Scientist: The target, a thioredoxin family protein from Prochlorococcus, has this sequence: MNSEVLILYSRKGCCLCQTLEKKLSRICLDNLNPSIELTIVDIDSKTVSLDIQMKYTNEVPVIVLDSTRLLKKIELPRVSPRLKEDMLLSWIQKNLNILYKKV

The starting antibody Fv, numbered sequentially along each chain, is: VH: EVKLVESEGGLVQPGSSMKFSCTASGFTFSNRWMAWVRQVPGKGLEWVANIYPSGSTTDYLDSLKSRFIISRDNAKNILYLQMSSLKSEDTATYYCARSGGYRGMGYWGQGTTLTVSS VL: DIVMTQSQKFMSTSVGDRVSVTCKASQNIDDDLAWYQQKPGQSPKALIYSASRRYSGVPDRFTGSGSGTDFTLTINNVQSEDLAYFCQQLSSDSYTFGGGTKLEIK

Predicted complex (target, then binder):
């Protein structure tokens, strides 16, 4: 039961979103502490609330941590989709360390 | 346990279409990227296509991208390969695989055979 | 595309021997290489990733080495049966395989 989720808000036809999805798919597994699961959400899906659509429609790609341990959703800083995968893994781990350290 | 089960193969004529499915169980299908790999009898392995968790992001072997479509149904845990304008060189065993990124393809289906013959 | 070459298509050997299967990349792929074993009539089985790391449950008689463009799978104590071994590069989005090396066991 992994309750820690990284959400990638994305849009069909968004090249930067596709690039980041590929990289996150390669690294968002057991290599992180805590371990997290990746979920890709199409910002234009009817299942996405109007509030989220209005917030992110011109901002995708956006990475959000949905944490049961912290009981909140936390938007992560924007990251270049061109960042190399090992540097992206390090960047995510750094953000997780900061967020979970305060709790 | 991770299981990948391809649909039944077949014999078709050149120019025909065929669709394979692969049913996944034992893992969270919707957050894993998946692949198709084929093997011509007596020859090596050839990567065909990748599909990423969203279903919208894909990669194809360049020579196949005009005729093959990879897709997925995350609600049903099914991976698909739609093949059109089939040629005799498409005769092969097709494998469904779960990709582990840099760790390669750790889980494979049993394979399903397509024969394209006049 | 990155071309993966396994120059030896067939290798004769005997049970208990030590053999080395080679794989060469057309450009530097660092250590982004996997090795697979395939038995007749079966699906491929992953042996090695990151050039030298064994998958869980893979016996230590399988050893991977190399980086850059030249890679080797060393098999100690060869077992009886016809087996094929394939390398795969994972450095680019095309994920190409080598042509394979089949061991012919005397």
């Amino acid at each position: 039961m992994n309750s820690e989720v990284l959400i990638l808000y994305s849009r069909k036809g968004c090249c930067l979103c596709q690039t980041l999805e590929k990289k996150l798919s390669r690294i968002c597994l057991d290599n992180l502490n805590p371990s997290i699961e990746l979920t890709i959400v199409d910002i234009d899906s009817k299942t996405v609330s109007l509030d989220i659509q209005m917030k992110y429609t011109n901002e995708v790609p956006v990475i959000v941590l949905d944490s049961t341990r912290l009981l909140k959703k936390i938007e992560l800083p924007r990251v270049s989709p061109r960042l190399k995968e090992d540097m992206l893994l390090s960047w995510i781990q750094k953000n997780l360390n900061i967020l979970y350290k305060k709790v | 346990e991770v299981k990948l089960v391809e649909s039944e193969g077949g014999l078709v004529q050149p120019g025909s279409s065929m669709k394979f499915s692969c049913t996944a169980s034992g893992f969270t299908f919707s957050n894993r990227w998946m692949a198709w790999v084929r093997q011509v009898p007596g020859k090596g392995l050839e990567w065909v296509a990748n599909i990423y968790p969203s279903g919208s992001t894909t990669d194809y072997l360049d020579s196949l991208k005009s005729r093959f479509i990879i897709s997925r149904d995350n609600a049903k845990n099914i991976l698909y390969l739609q093949m059109s304008s089939l040629k005799s060189e498409d005769t092969a065993t097709y494998y469904c695989a779960r990709s582990g990124g840099y760790r390669g393809m750790g889980y494979w289906g049993q394979g399903t055979t397509l024969t394209v013959s006049s | 595309d990155i071309v993966m070459t396994q120059s030896q298509k067939f290798m004769s050997t005997s049970v208990g021997d030590r053999v080395s299967v080679t794989c060469k990349a057309s450009q530097n792929i660092d250590d982004d290489l996997a090795w697979y074993q395939q038995k007749p009539g079966q699906s491929p089985k992953a042996l090695i990733y990151s050039a030298s790391r064994r998958y869980s449950g893979v016996p230590d008689r399988f050893t991977g080495s190399g980086s850059g463009t030249d890679f080797t799978l060393t098999i100690n104590n060869v077992q009886s049966e016809d087996l094929a071994y394939f390398c795969q590069q994972l450095s680019s989005d095309s994920y190409t395989f080598g042509g394979g090396t089949k061991l012919e066991i005397k």

Where do they meet?

Colleague: Mainly along a target helix bearing Q18, E21, K22, S25 and R26, with I40 and E85 on the flanks. Every structure and outcome here is a model's prediction, not a measurement.

Scientist: The first step is light D93S. What does the aspartate touch?

Colleague: It forms salt bridges with target K22 and R26. With serine, the antibody is predicted to bind much more weakly, and no reliable pose emerges. A neutral hydroxyl probably cannot replace a charge shared between two basic residues.

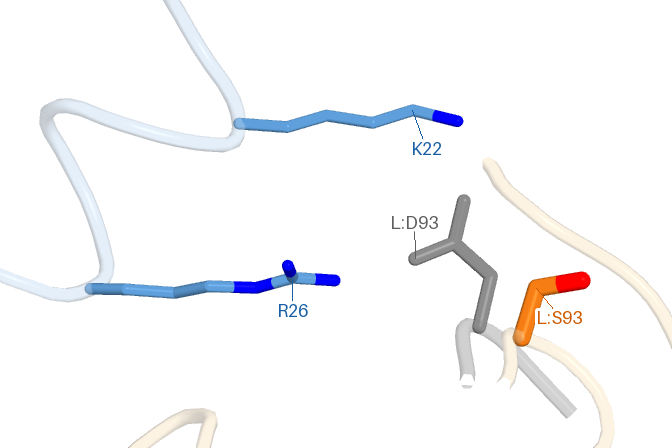
Light D93S beside target K22 and R26, with the old side chain gray, the new orange and the target blue. Throughout, dashed lines are the polar contacts of just the one model drawn; a bond that most other predictions lack is treated as absent in the text.

Scientist: What about heavy Y52R?

Colleague: The tyrosine lies against target E21, K22 and S25. Arginine is predicted to impair binding severely, leaving the pose uncertain. It likely trades a flat packing surface for an unwelcome positive charge near K22.

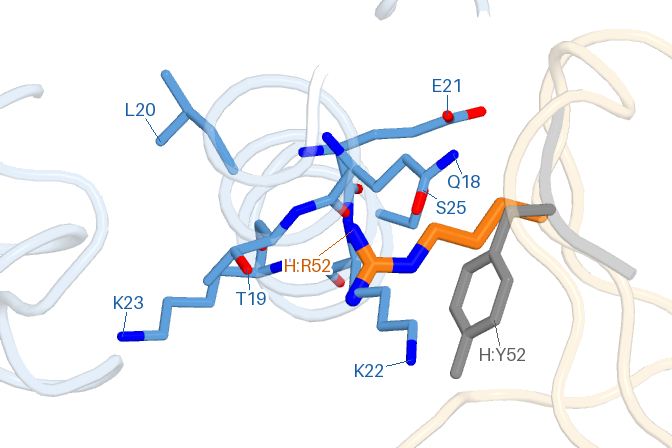
Heavy Y52R near target E21, K22 and S25.

Scientist: And heavy G101Q, in CDR-H3?

Colleague: The glycine only grazes target R26. This variant is predicted to bind far more tightly and becomes the parent sequence. Glutamine makes no lasting target contact, but its neighbours rearrange. Heavy R103 leaves target N31 to rest against R26 and form a salt bridge with E85, which heavy Y102 releases. Replacing flexible glycine may favor a better-fitting loop shape.

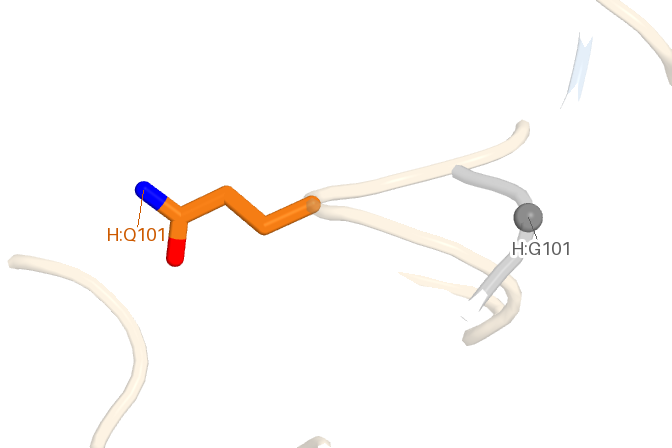
Heavy G101Q, with no target residue close enough to be drawn.

Scientist: What does heavy S54G do?

Colleague: The serine hydrogen-bonds to target E21 through both backbone and side chain, and touches I40. Predicted binding is much weaker with glycine, and there is no dependable pose. Losing the hydroxyl presumably undermines the hold on E21.

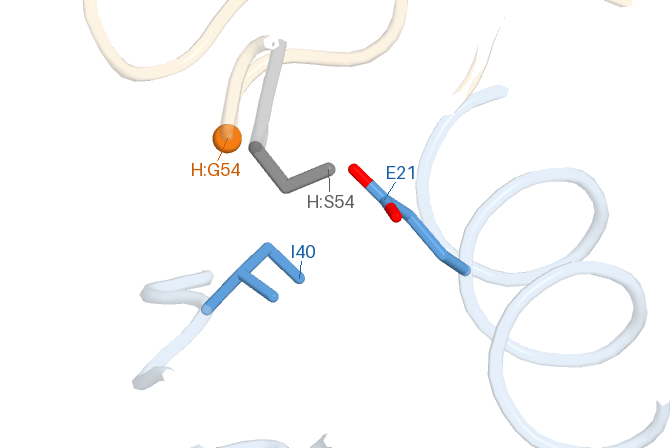
Heavy S54G with target E21 and I40.

Scientist: And heavy S54D, at that same serine?

Colleague: It is predicted to impair binding sharply too, with the pose unresolved. Aspartate would put a negative charge against target E21, so the position seems to need a small hydrogen-bond donor.

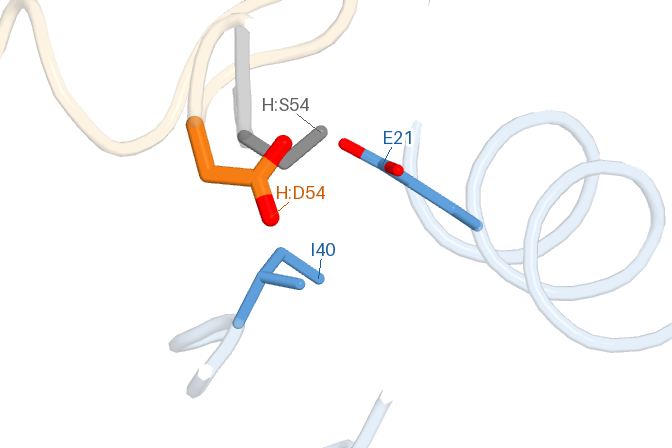
Heavy S54D with target E21 and I40.

Scientist: What happens with heavy T57L and light Y55F together?

Colleague: The threonine contacts target Q18 and K22 and hydrogen-bonds to E21, while the tyrosine has no stable target contact. The pair is predicted to bind far more weakly. The pose shifts, with leucine still against Q18 and K22 but lacking the hydrogen bond, and phenylalanine making no steady contact. This step cannot separate their effects.

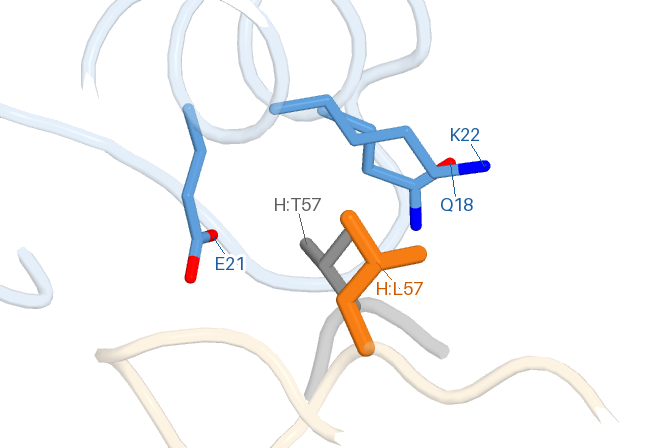
Heavy T57L among target Q18, E21 and K22.

Scientist: How about heavy Y102F with light Y95G?

Colleague: Heavy Y102 brushes target R26 and I27, and light Y95 hydrogen-bonds to R26. Together the changes are predicted to improve binding, so both enter the parent sequence. Phenylalanine meets target C28, glycine has no persistent contact, and heavy N31 reaches target L38. Nonpolar packing may outweigh the lost bond, but neither change can be credited alone.

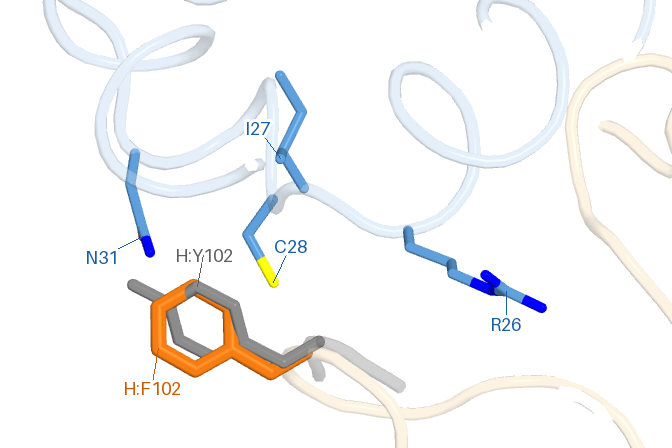
Heavy Y102F near target R26, I27, C28 and N31.

Scientist: What of heavy T57N?

Colleague: The threonine still touches target Q18 and K22 and bonds to E21. With asparagine, predicted binding is far weaker and the placement unreliable. The amide can hydrogen-bond, but probably offers too little nonpolar surface to these long side chains.

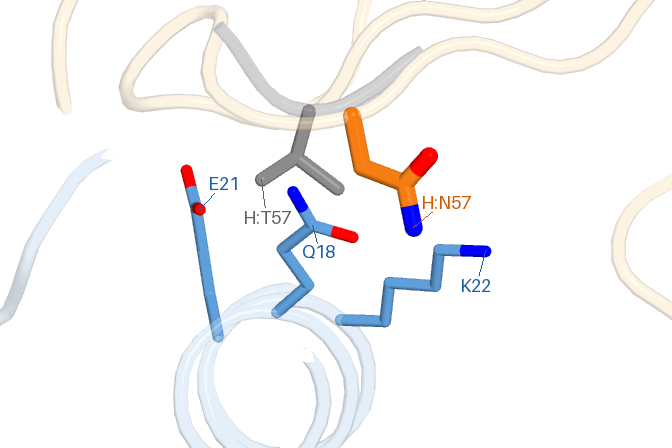
Heavy T57N among target Q18, E21 and K22.

Scientist: And heavy Y52F?

Colleague: The tyrosine now lies against target E21, K22 and R26, hydrogen-bonding to R26. Phenylalanine is predicted to bind more weakly. The ring keeps its packing partners, but the bond disappears, as does heavy S56's contact with target K12. The hydroxyl apparently helps in this parent sequence.

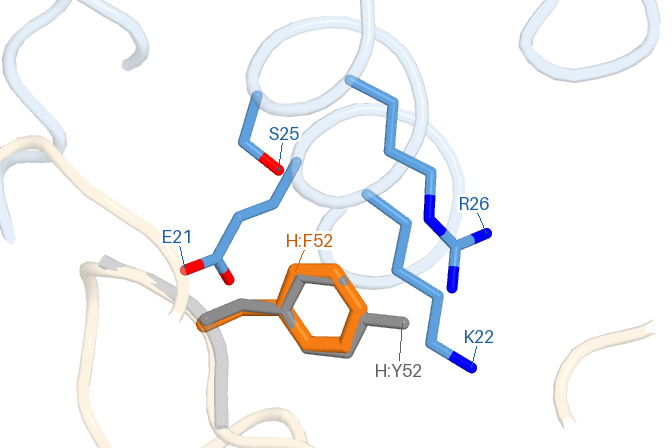
Heavy Y52F beside target E21, K22, S25 and R26.

Scientist: What if heavy R32H accompanies heavy Y52W?

Colleague: The arginine forms a salt bridge with target D30, and the tyrosine sits as just described. The combination is predicted to impair binding greatly and yields no trustworthy pose. Histidine is short and mostly neutral, and tryptophan may crowd the helix. Either could be responsible.

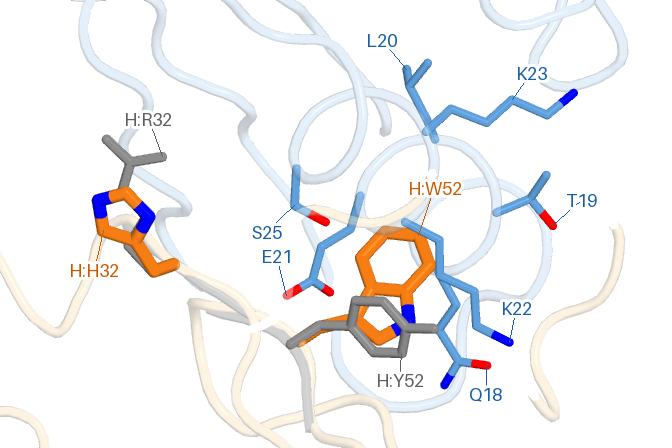
Heavy Y52W, from the step with heavy R32H, near target E21, K22 and S25.

Scientist: What about heavy T57L alone?

Colleague: It replaces the threonine that touches target Q18 and K22 and bonds to E21. The antibody is predicted to bind more tightly, and the change joins the parent sequence. Leucine rests against all three, probably covering their hydrocarbon portions.

CDR-H1 also adjusts: heavy T28 touches target E37, heavy S30 hydrogen-bonds to it, and heavy N31 trades its L38 packing for a bond to the target I36 backbone. Heavy Y52 loses its R26 bond, which thus seems dispensable here, and heavy S56 leaves target K12. The earlier pairing's setback might reflect light Y55F or the different parent sequence.

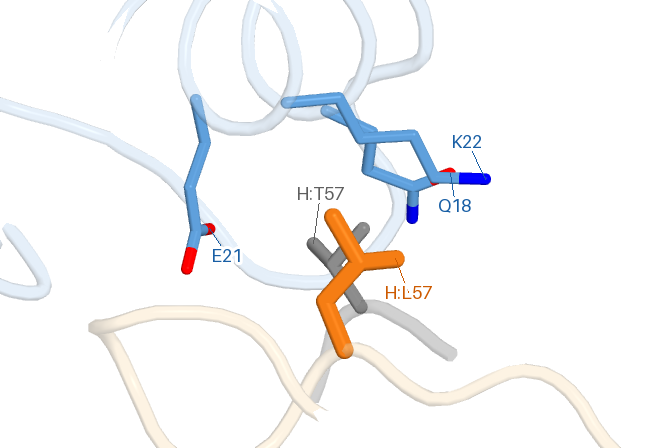
Heavy T57L among target Q18, E21 and K22.

Scientist: How does heavy R32Y fare?

Colleague: It removes the arginine paired with target D30. Much weaker binding is predicted, without a convincing pose. Like histidine, tyrosine lacks arginine's long, positively charged arm, which suggests the salt bridge matters.

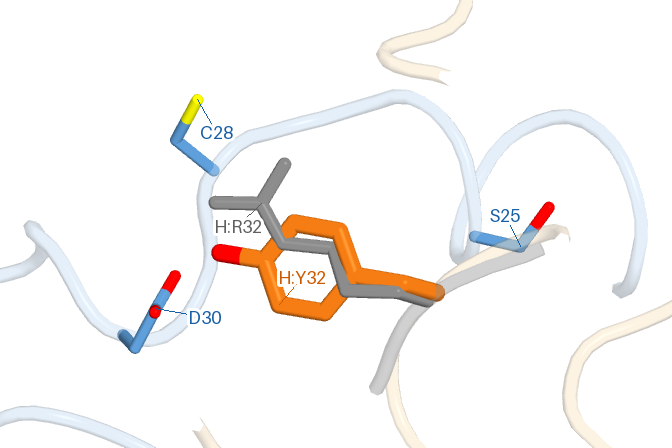
Heavy R32Y near target S25, C28 and D30.

Scientist: And heavy P53L?

Colleague: The proline nestles among target E21, S25, L38 and I40. Leucine is predicted to impair binding considerably. It keeps only S25 and L38, and heavy S30 loses its bond to target E37, although heavy Y52 regains its bond to R26. Proline's compact ring likely both fits this spot and shapes the loop.

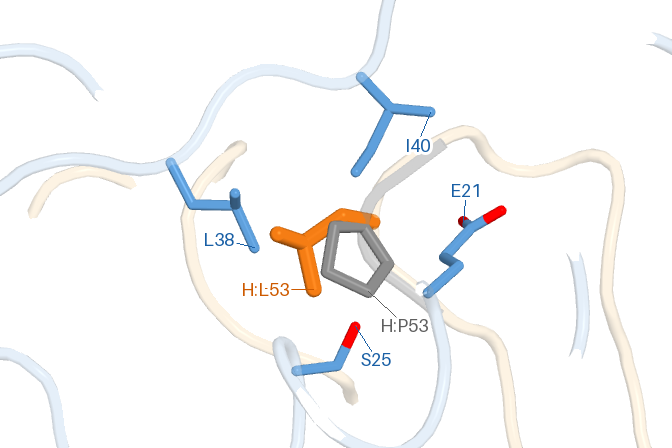
Heavy P53L with target E21, S25, L38 and I40.

Scientist: What does light D93P do?

Colleague: The aspartate lies against target K22 and bridges it and R26. This variant is predicted to bind far more weakly. Proline merely skims R26, and several CDR-H1 contacts with target E37 and I36 vanish. New packing against target R26, L38 and L89 apparently cannot offset this. As with serine, the missing charge is the likely cause.

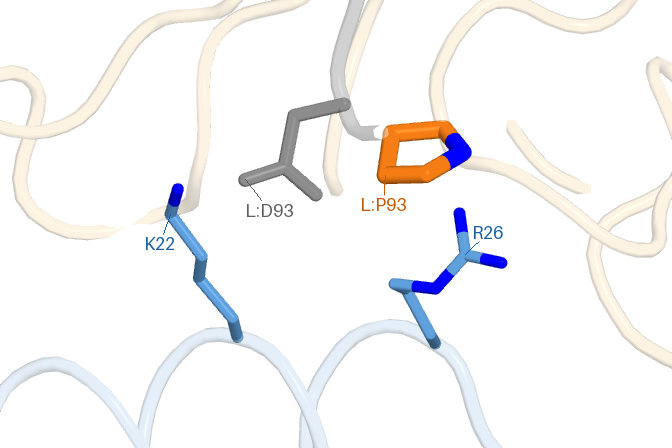
Light D93P beside target K22 and R26.

Scientist: And heavy W33Y?

Colleague: The tryptophan presses against target S25 and R26. The prediction for tyrosine is much weaker binding. It touches the same residues, while nearby contacts reshuffle and hydrogen bonds are both lost and gained. The contacts offer no clear explanation, though the smaller ring may cover the helix less well.

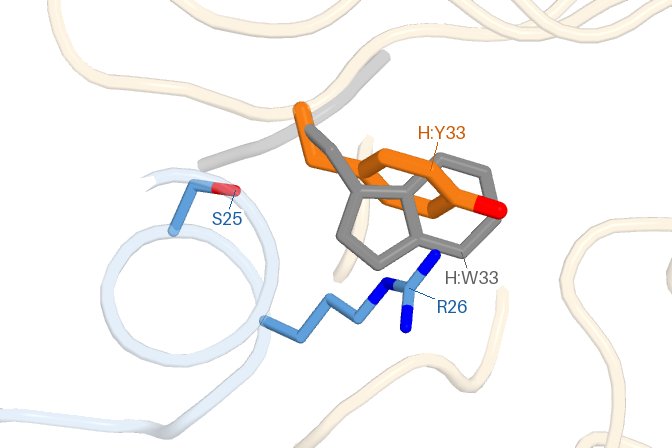
Heavy W33Y against target S25 and R26.

Scientist: Which design comes out best overall?

Colleague: The one carrying heavy T57L, G101Q and Y102F with light Y95G. It is predicted to bind far more tightly than the starting antibody, with a confidently modelled interface. Its sequence is: VH: EVKLVESEGGLVQPGSSMKFSCTASGFTFSNRWMAWVRQVPGKGLEWVANIYPSGSLTDYLDSLKSRFIISRDNAKNILYLQMSSLKSEDTATYYCARSGQFRGMGYWGQGTTLTVSS VL: DIVMTQSQKFMSTSVGDRVSVTCKASQNIDDDLAWYQQKPGQSPKALIYSASRRYSGVPDRFTGSGSGTDFTLTINNVQSEDLAYFCQQLSSDSGTFGGGTKLEIK

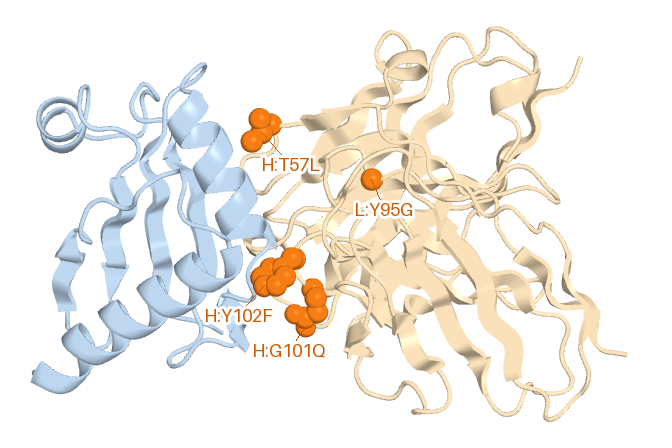
The final complex, with the target pale blue, the antibody pale orange and the changed side chains as orange spheres.

Scientist: So what does this target want?

Colleague: The predictions favor complementary charges: light D93 against target K22 and R26, heavy D59 against K22, heavy R32 against D30, and heavy R103 against E85. Along the target helix they favor tryptophan at heavy 33, tyrosine at 52, compact proline at 53, serine at 54 for E21, and nonpolar leucine at 57.

In CDR-H3 they favor glutamine over glycine at heavy 101, probably for loop shape. Phenylalanine at heavy 102, tested only alongside light G95, ends up against target I27, E85 and D86, with a backbone bond to R26.

They argue against neutralizing light D93 or heavy R32, putting acid beside target E21 or positive charge beside K22, and resizing the side chains at heavy 33 and 52 to 54.